A binder for this site on a Caudoviricetes HNH endonuclease faces a mixed surface. Aromatic and aliphatic side chains lie beside acidic ones and exposed backbone, so covering the greasy parts risks stripping water from polar groups that then need new partners.

The target sequence: MNLPEHISSKLVYEQRSERVSTPCWVWTGCTTDNGYAISSVGGEQLVHRGVYRLLVGEITEETLDHLCLIKTCVNPEHMDPCSYQENKRRGMALRETCRFGHELDGVRKRPNGATSRYCKQCQARFQREARVRKKAAA

The starting nanobody: QVQLQESGGGLVQPGGSLRLSCAASGFTVGSGTMSWVRQAPGEGREWVSSILPPRGRTYYADSVKGRFTIARDNVKNTLYLLMDSLKSDDTAVYYCARLDPELFGYSWGQGTQVTVSS

Here is the predicted structure of the unmutated complex.
């Protein structure tokens, strides 16, 4: 029960995630616009689904969630079958939310060229509170 | 050295039970996907069951669902196949298999014979 060569020849075994205990099987071939591995295998068009069907078994849910968060990973040990709604919920939950649970919907560039995300709602509230404190101190 | 050593096979009557064991060395059974595969005389290998890390999600072939149970013991580093309600069609050599990350596929033990006969 080995993978077809047109699939295995395009995989690199590489540790890319601290979220899982085994290295990723990183796809080096074509990807969808959303970044997922694409090639016909195991009766599927998405490689992670086809590999899962060949090495593990039937996919009993609508989606396979990437526990490693590496979209080009096709290691079936990093896949968790779940509903489309649940997969979407997990993706939103894994977006870094602020300490109050709000979406990090702001983006800023730092002087070192890196980007960071922030919660616009909380930032606006924080700035209002800072003005109130500054005015009271005056 | 990765090694897989199966045991627990034997002769059993229809409706009987067996527990197969697979002692693993050179890796931790809980760290990767483990499977049971069987091969009847003159036939190809047939997948039987798998258990996936880390949560231990299990999968079974339709032919064995409800009769067979895959389990692992991380302390003893051993994979098990608990087989109940055995049928003559279950007669085969049963192999323990490890999903080998460098092969993008399985590597196999030597197998243990299960014979279901009256």
């Amino acid at each position: 029960m080995n993978l077809p060569e047109h699939i295995s020849s395009k995989l690199v075994y590489e540790q890319r995630s601290e979220r899982v205990s085994t290295p990723c099987w990183v796809w080096t071939g074509c990807t969808t616009d959303n970044g997922y591995a694409i090639s016909s295998v195991g009766g599927e068009q998405l490689v992670h689904r086809g590999v899962y069907r060949l090495l593990v078994g039937e996919i009993t849910e609508e989606t396979l969630d990437h526990l490693c968060l590496i979209k080009t990973c096709v290691n079936p040990e990093h896949m968790d079958p779940c509903s489309y709604q649940e997969n979407k919920r997990r993706g939103m939950a894994l977006r870094e939310t602020c300490r109050f649970g709000h979406e990090l919907d702001g983006v800023r560039k730092r002087p070192n060229g890196a980007t960071s995300r922030y919660c616009k709602q909380c930032q606006a509230r924080f700035q209002r509170e800072a003005r109130v404190r500054k005015k009271a101190a005056a | 050295q990765v090694q897989l050593q199966e045991s627990g096979g034997g002769l059993v009557q229809p409706g009987g039970s067996l527990r197969l064991s697979c002692a693993a060395s050179g890796f931790t059974v809980g760290s990767g996907t483990m499977s049971w595969v069987r091969q009847a005389p003159g036939e190809g290998r047939e997948w039987v069951s798998s258990i996936l890390p880390p949560r231990g999600r299990t999968y079974y072939a339709d032919s064995v669902k409800g009769r067979f149970t895959i389990a692992r013991d991380n302390v003893k580093n051993t994979l098990y196949l608990l087989m109940d309600s055995l049928k003559s069609d279950d007669t085969a050599v049963y192999y323990c298999a490890r999903l080998d990350p460098e092969l993008f596929g399985y590597s196999w033990g030597q197998g243990t014979q299960v014979t279901v006969s009256s």

All structures and binding outcomes here came from calculation, not experiment. Substitutions were always in the nanobody, and each step began from the running best.

Step 1 put methionine in place of Tyr59 in CDR2 and leucine in place of Pro101 in CDR3. The tyrosine had hydrogen-bonded to target Tyr52 and touched Val56, while the proline met only target Tyr13. The pair was predicted to bind far more tightly and became the running best. Met59 lay against target Val56 and Gly57. Leu101 reached target Tyr13, Thr22, Trp25 and Glu77, and its backbone hydrogen-bonded to Trp25. Leucine offers both reach and a backbone NH that proline lacks, which may have helped, though either substitution could have contributed.

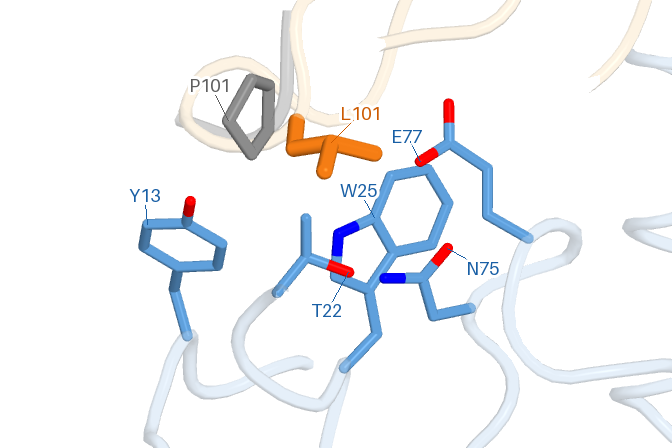
Leucine (orange) in place of Pro101 (gray), with target Tyr13, Thr22, Trp25 and Glu77 in blue. Only one of the repeated predictions is pictured each time, with dashes for its possible hydrogen bonds; the text counts only contacts that most of the models share.

Step 2 tried isoleucine in place of that Leu101 and histidine in place of CDR3's Tyr106, which touched target Met1 and Leu55 and bonded to the Leu55 backbone. The calculation strongly disfavored the pair. No reliable binding geometry emerged to explain why.

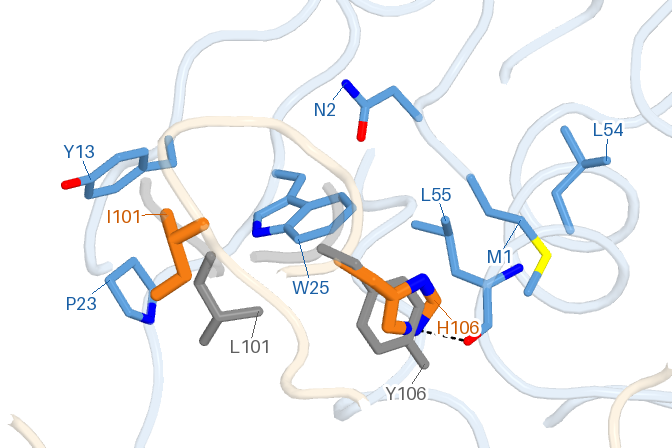
Isoleucine in place of Leu101 and histidine in place of Tyr106, near target Met1, Tyr13, Trp25 and Leu55.

Step 3 put arginine in place of Tyr106, again beside target Met1 and Leu55. This variant was predicted to bind more tightly and was carried forward. Arg106 rested on target Leu55 and bonded to the Leu54 backbone, while the binder's Trp47 traded target Met1 for Glu58. Arginine's long stem and polar tip probably served both packing and hydrogen bonding.

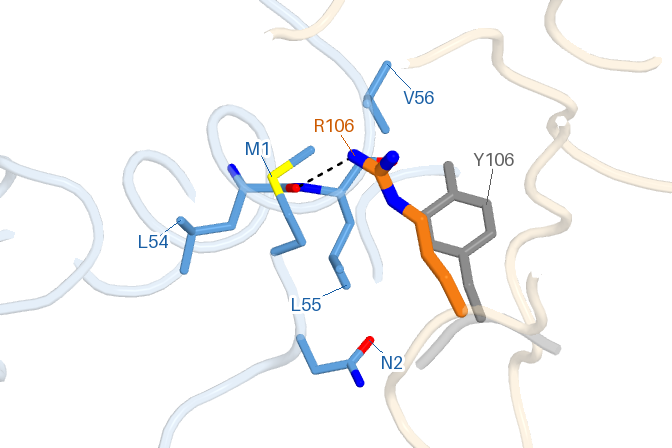
Arginine in place of Tyr106, near target Met1, Leu54 and Leu55.

Step 4 put tyrosine in place of Met59, which then touched target Tyr52, Val56 and Gly57. Predicted binding was weaker, so methionine stayed. The tyrosine bonded to target Asp80 and leaned on Pro81, apparently a poor exchange for covering the Val56 patch.

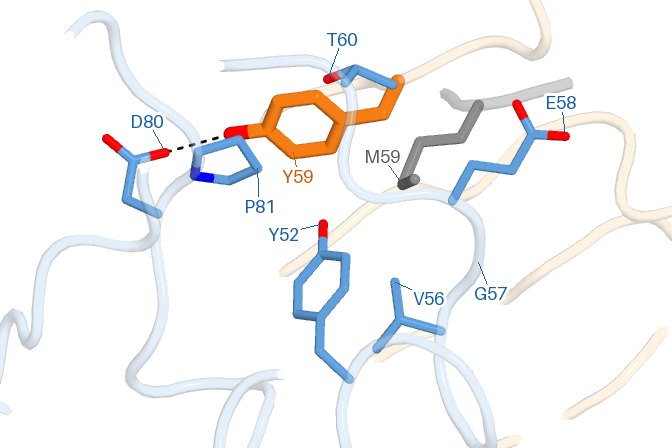
Tyrosine in place of Met59, near target Tyr52, Val56, Asp80 and Pro81.

Step 5 combined threonine in place of CDR2's Leu52, which touched target Val56, with tyrosine in place of Arg106, beside target Leu54 and Leu55. The calculation favored this design, making it the running best. Thr52 kept the Val56 contact, Tyr106 regained its earlier partners, and the binder's Pro54 met target Leu67. Only Thr52 distinguished this design from the lower-ranked step 1 design, suggesting that a smaller side chain let CDR2 settle better.

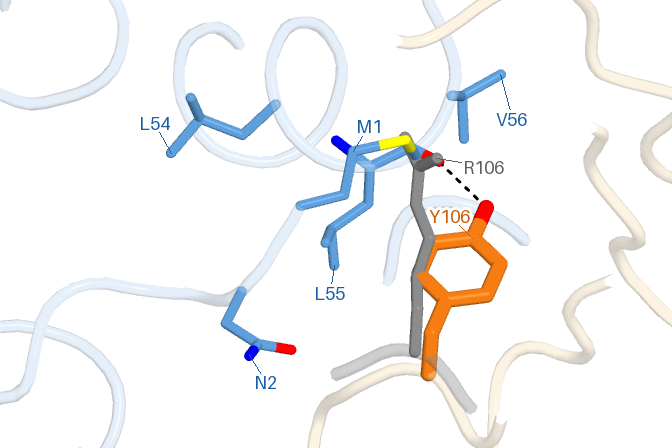
Tyrosine in place of Arg106, near target Met1, Leu54 and Leu55.

Step 6 put aspartate in place of Tyr106, the ring against target Met1 and Leu55. The variant was predicted to bind far more weakly and had no dependable modelled position. A short carboxylate probably could not cover target Leu55 or donate a hydrogen bond as tyrosine and arginine could.

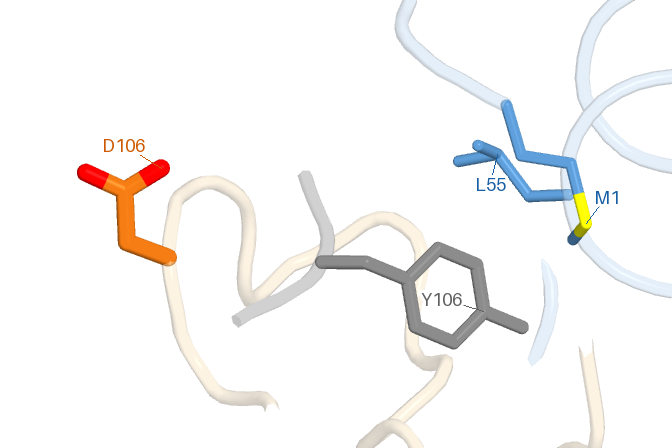
Aspartate in place of Tyr106, overlaid on the earlier pose beside target Met1 and Leu55.

Step 7 introduced asparagine in place of Leu101 and tyrosine in place of Phe104. Both old residues touched target Tyr13 and Trp25, and the phenylalanine also met Leu11. The pair was strongly disfavored by the calculation. Yet Asn101 hydrogen-bonded to target Trp25, Asn75 and Glu77, and Tyr104 to the target backbone at Leu11 and Tyr13. Those bonds may not have repaid the cost of taking polar groups out of water.

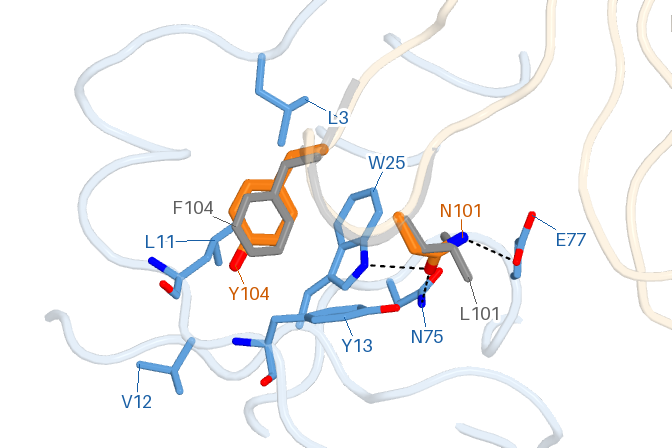
Asparagine in place of Leu101 and tyrosine in place of Phe104, near target Leu11, Tyr13, Trp25 and Glu77.

Step 8 put lysine in place of Thr52 and arginine in place of Pro53, which touched target Val56 and Glu77 respectively. Much weaker binding was predicted. Lys52 bonded to the target backbone at Pro76 and Met79, but Arg53 scarcely reached Glu77, and the binder's Thr33 lost its packing there. Close fit around that acid may have mattered more than added positive charge.

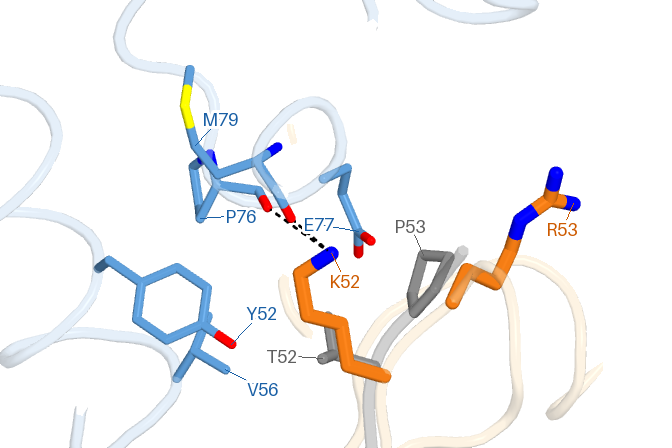
Lysine in place of Thr52 and arginine in place of Pro53, near target Val56, Pro76, Glu77 and Met79.

Step 9 used valine in place of both CDR2's Ser50, which bonded to the target's Val56 backbone, and Leu101, seated against target Tyr13 and Trp25. The calculation disfavored the result. Val50 touched Val56 without the hydrogen bond, and the shorter Val101 met only target Pro23. Either loss could have been responsible.

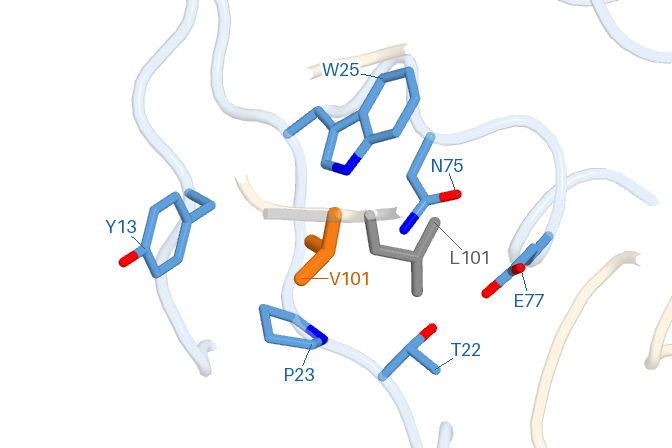
Valine in place of Leu101, near target Tyr13, Pro23 and Trp25.

Step 10 paired tyrosine in place of Met59, then on target Val56 and Gly57, with phenylalanine in place of Tyr106, on target Met1 and Leu55. This design was predicted to bind more weakly. Tyr59 added contacts with target Tyr52 and Glu58, while Phe106 kept its packing but lost the backbone bond. The missing hydroxyl may have mattered, although Tyr59 alone had also been disfavored in step 4.

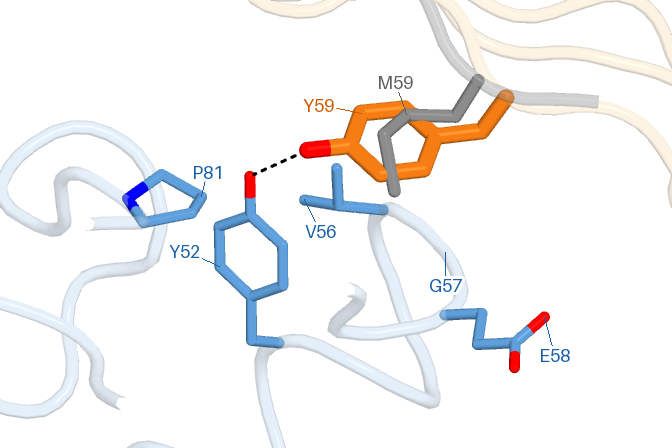
Tyrosine in place of Met59, near target Tyr52, Val56, Gly57 and Glu58.

Step 11 put glutamate in place of CDR1's Thr33, which hydrogen-bonded to target Glu77, and phenylalanine in place of Thr52, beside target Val56. The calculation strongly disfavored the variant and could not place it reliably. Repulsion between the glutamates and crowding by the ring were both plausible causes.

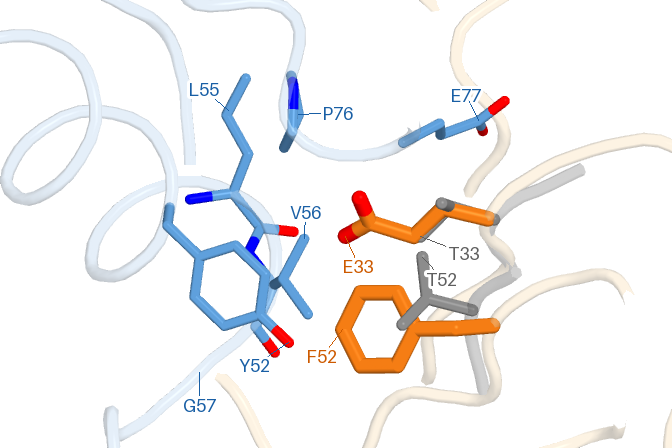
Glutamate in place of Thr33 and phenylalanine in place of Thr52, overlaid on the earlier pose near target Val56 and Glu77.

Step 12 tried threonine in place of CDR2's Arg57, which lay on target Pro81, and lysine in place of Tyr106, on target Met1 and Leu55. Predicted binding fell sharply, with no trustworthy complex to show why. Since arginine had been favored at 106, positive charge there seemed an insufficient explanation.

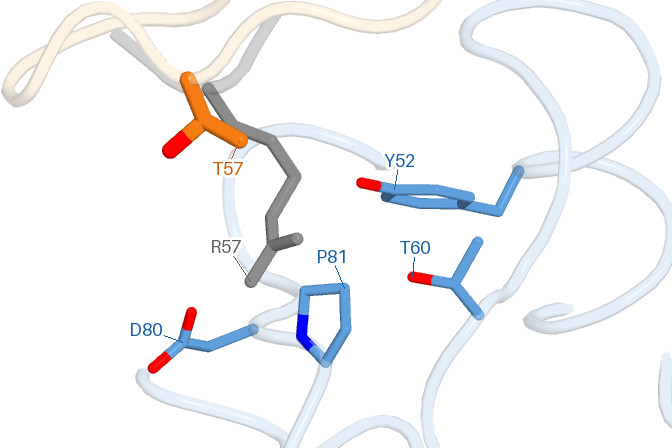
Threonine in place of Arg57, overlaid on the earlier pose near target Asp80 and Pro81.

Step 13 placed arginine in place of both Ser50 and Thr52, each a partner of target Val56. The pair was predicted to bind far more weakly. Arg50 kept a bond to the Val56 backbone, and Arg52 bonded to the target backbone at Pro76 and Met79. However, the binder's Arg55 lost its salt bridge to target Asp80, and its Pro54 left target Leu67, suggesting that the added bulk displaced CDR2.

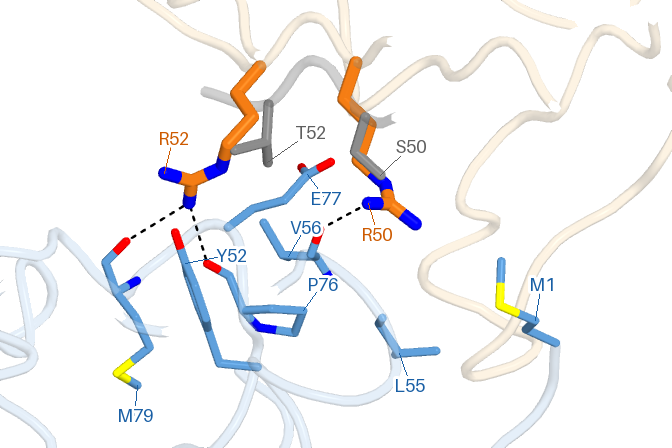
Arginine in place of both Ser50 and Thr52, near target Val56, Pro76 and Met79.

Step 14 put methionine in place of Leu101, against target Tyr13 and Trp25, and threonine in place of Gly105, which only grazed target Asn2. The calculation heavily disfavored the pair and gave no reliable contacts to interpret. CDR3 may have needed leucine's shape, glycine's backbone freedom, or both.

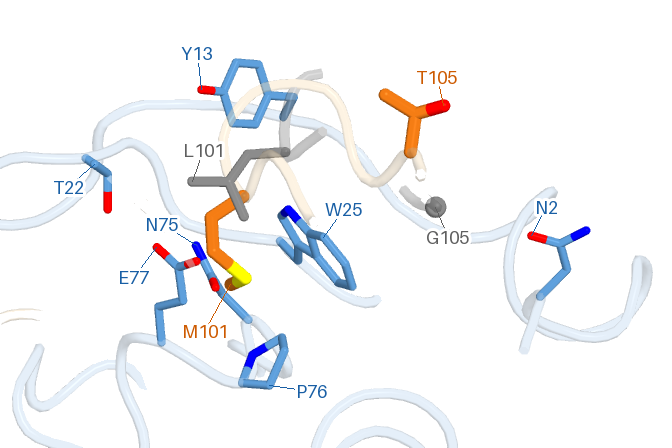
Methionine in place of Leu101 and threonine in place of Gly105, overlaid on the earlier pose near target Asn2, Tyr13 and Trp25.

Step 15 made one substitution, serine in place of Leu101, which spanned target Tyr13, Thr22, Trp25 and Glu77. It was predicted to bind far more weakly. Serine bonded to Trp25 and touched target Tyr13 and Pro23, but missed Thr22 and Glu77, and the binder's Trp47, Thr52 and Pro53 also lost contacts. Leucine's nonpolar bulk probably helped seat the wider interface.

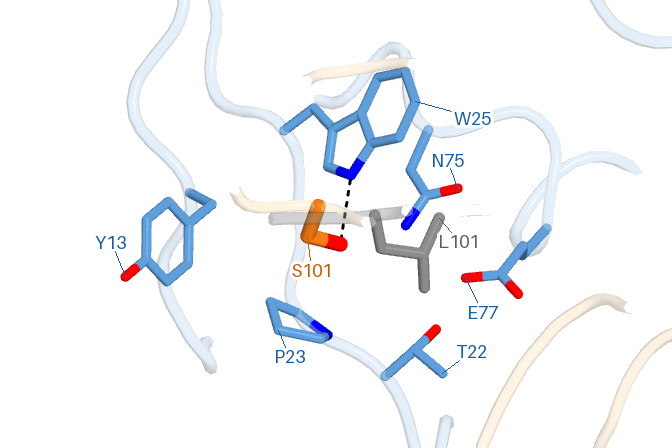
Serine in place of Leu101, near target Tyr13, Thr22, Pro23 and Trp25.

Step 16 combined glutamine in place of Arg55, salt-bridged to target Asp80 but close to target Arg90, with tryptophan in place of Leu101 on the aromatic patch. The calculation strongly disfavored this design. Gln55 found no lasting partner, and Trp101 touched target Tyr13, Pro23 and Trp25 but not Thr22 or Glu77. The lost salt bridge and an oversized ring may both have contributed.

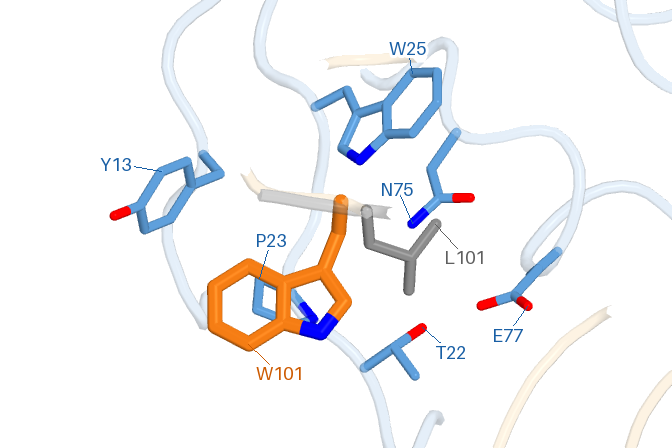
Tryptophan in place of Leu101, near target Tyr13, Pro23 and Trp25.

The best design overall came from step 5. With Thr52, Met59 and Leu101, it was predicted to bind far more tightly than the start, through a confidently modelled interface.

Its sequence: QVQLQESGGGLVQPGGSLRLSCAASGFTVGSGTMSWVRQAPGEGREWVSSITPPRGRTMYADSVKGRFTIARDNVKNTLYLLMDSLKSDDTAVYYCARLDLELFGYSWGQGTQVTVSS

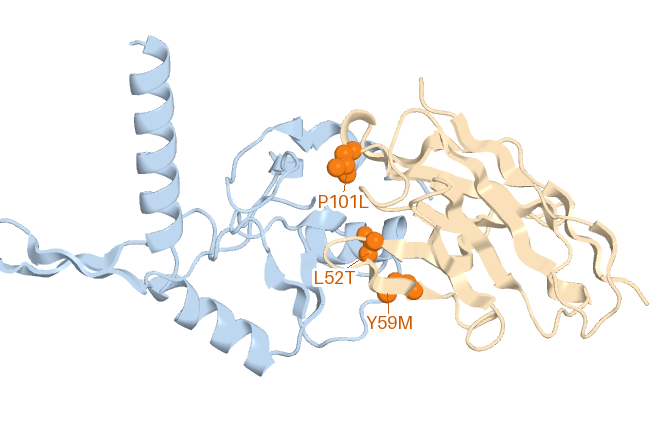
The final complex, with the target pale blue, the binder pale orange and side chains that differ from the start as orange spheres.

The predictions favored a binder whose CDR3 covered target Tyr13 and Trp25 with nonpolar side chains, leucine at 101 alongside phenylalanine at 104. At binder position 106 they favored tyrosine or arginine, each able to cover target Leu55 and bond to nearby backbone. Around target Val56 they favored a small Ser50 and Thr52 with a flexible Met59. The best design also kept polar partners for the target's acids, Thr33 for Glu77 and Arg55 for Asp80.

The clearest things to avoid, each disfavored on its own, were serine at 101, aspartate at 106 and, less severely, tyrosine at 59. Paired substitutions also cautioned against bulky residues at 50 and 52, an acid at 33, and other replacements for Leu101. In these calculations, extra hydrogen bonds did not reliably make up for a poorer fit.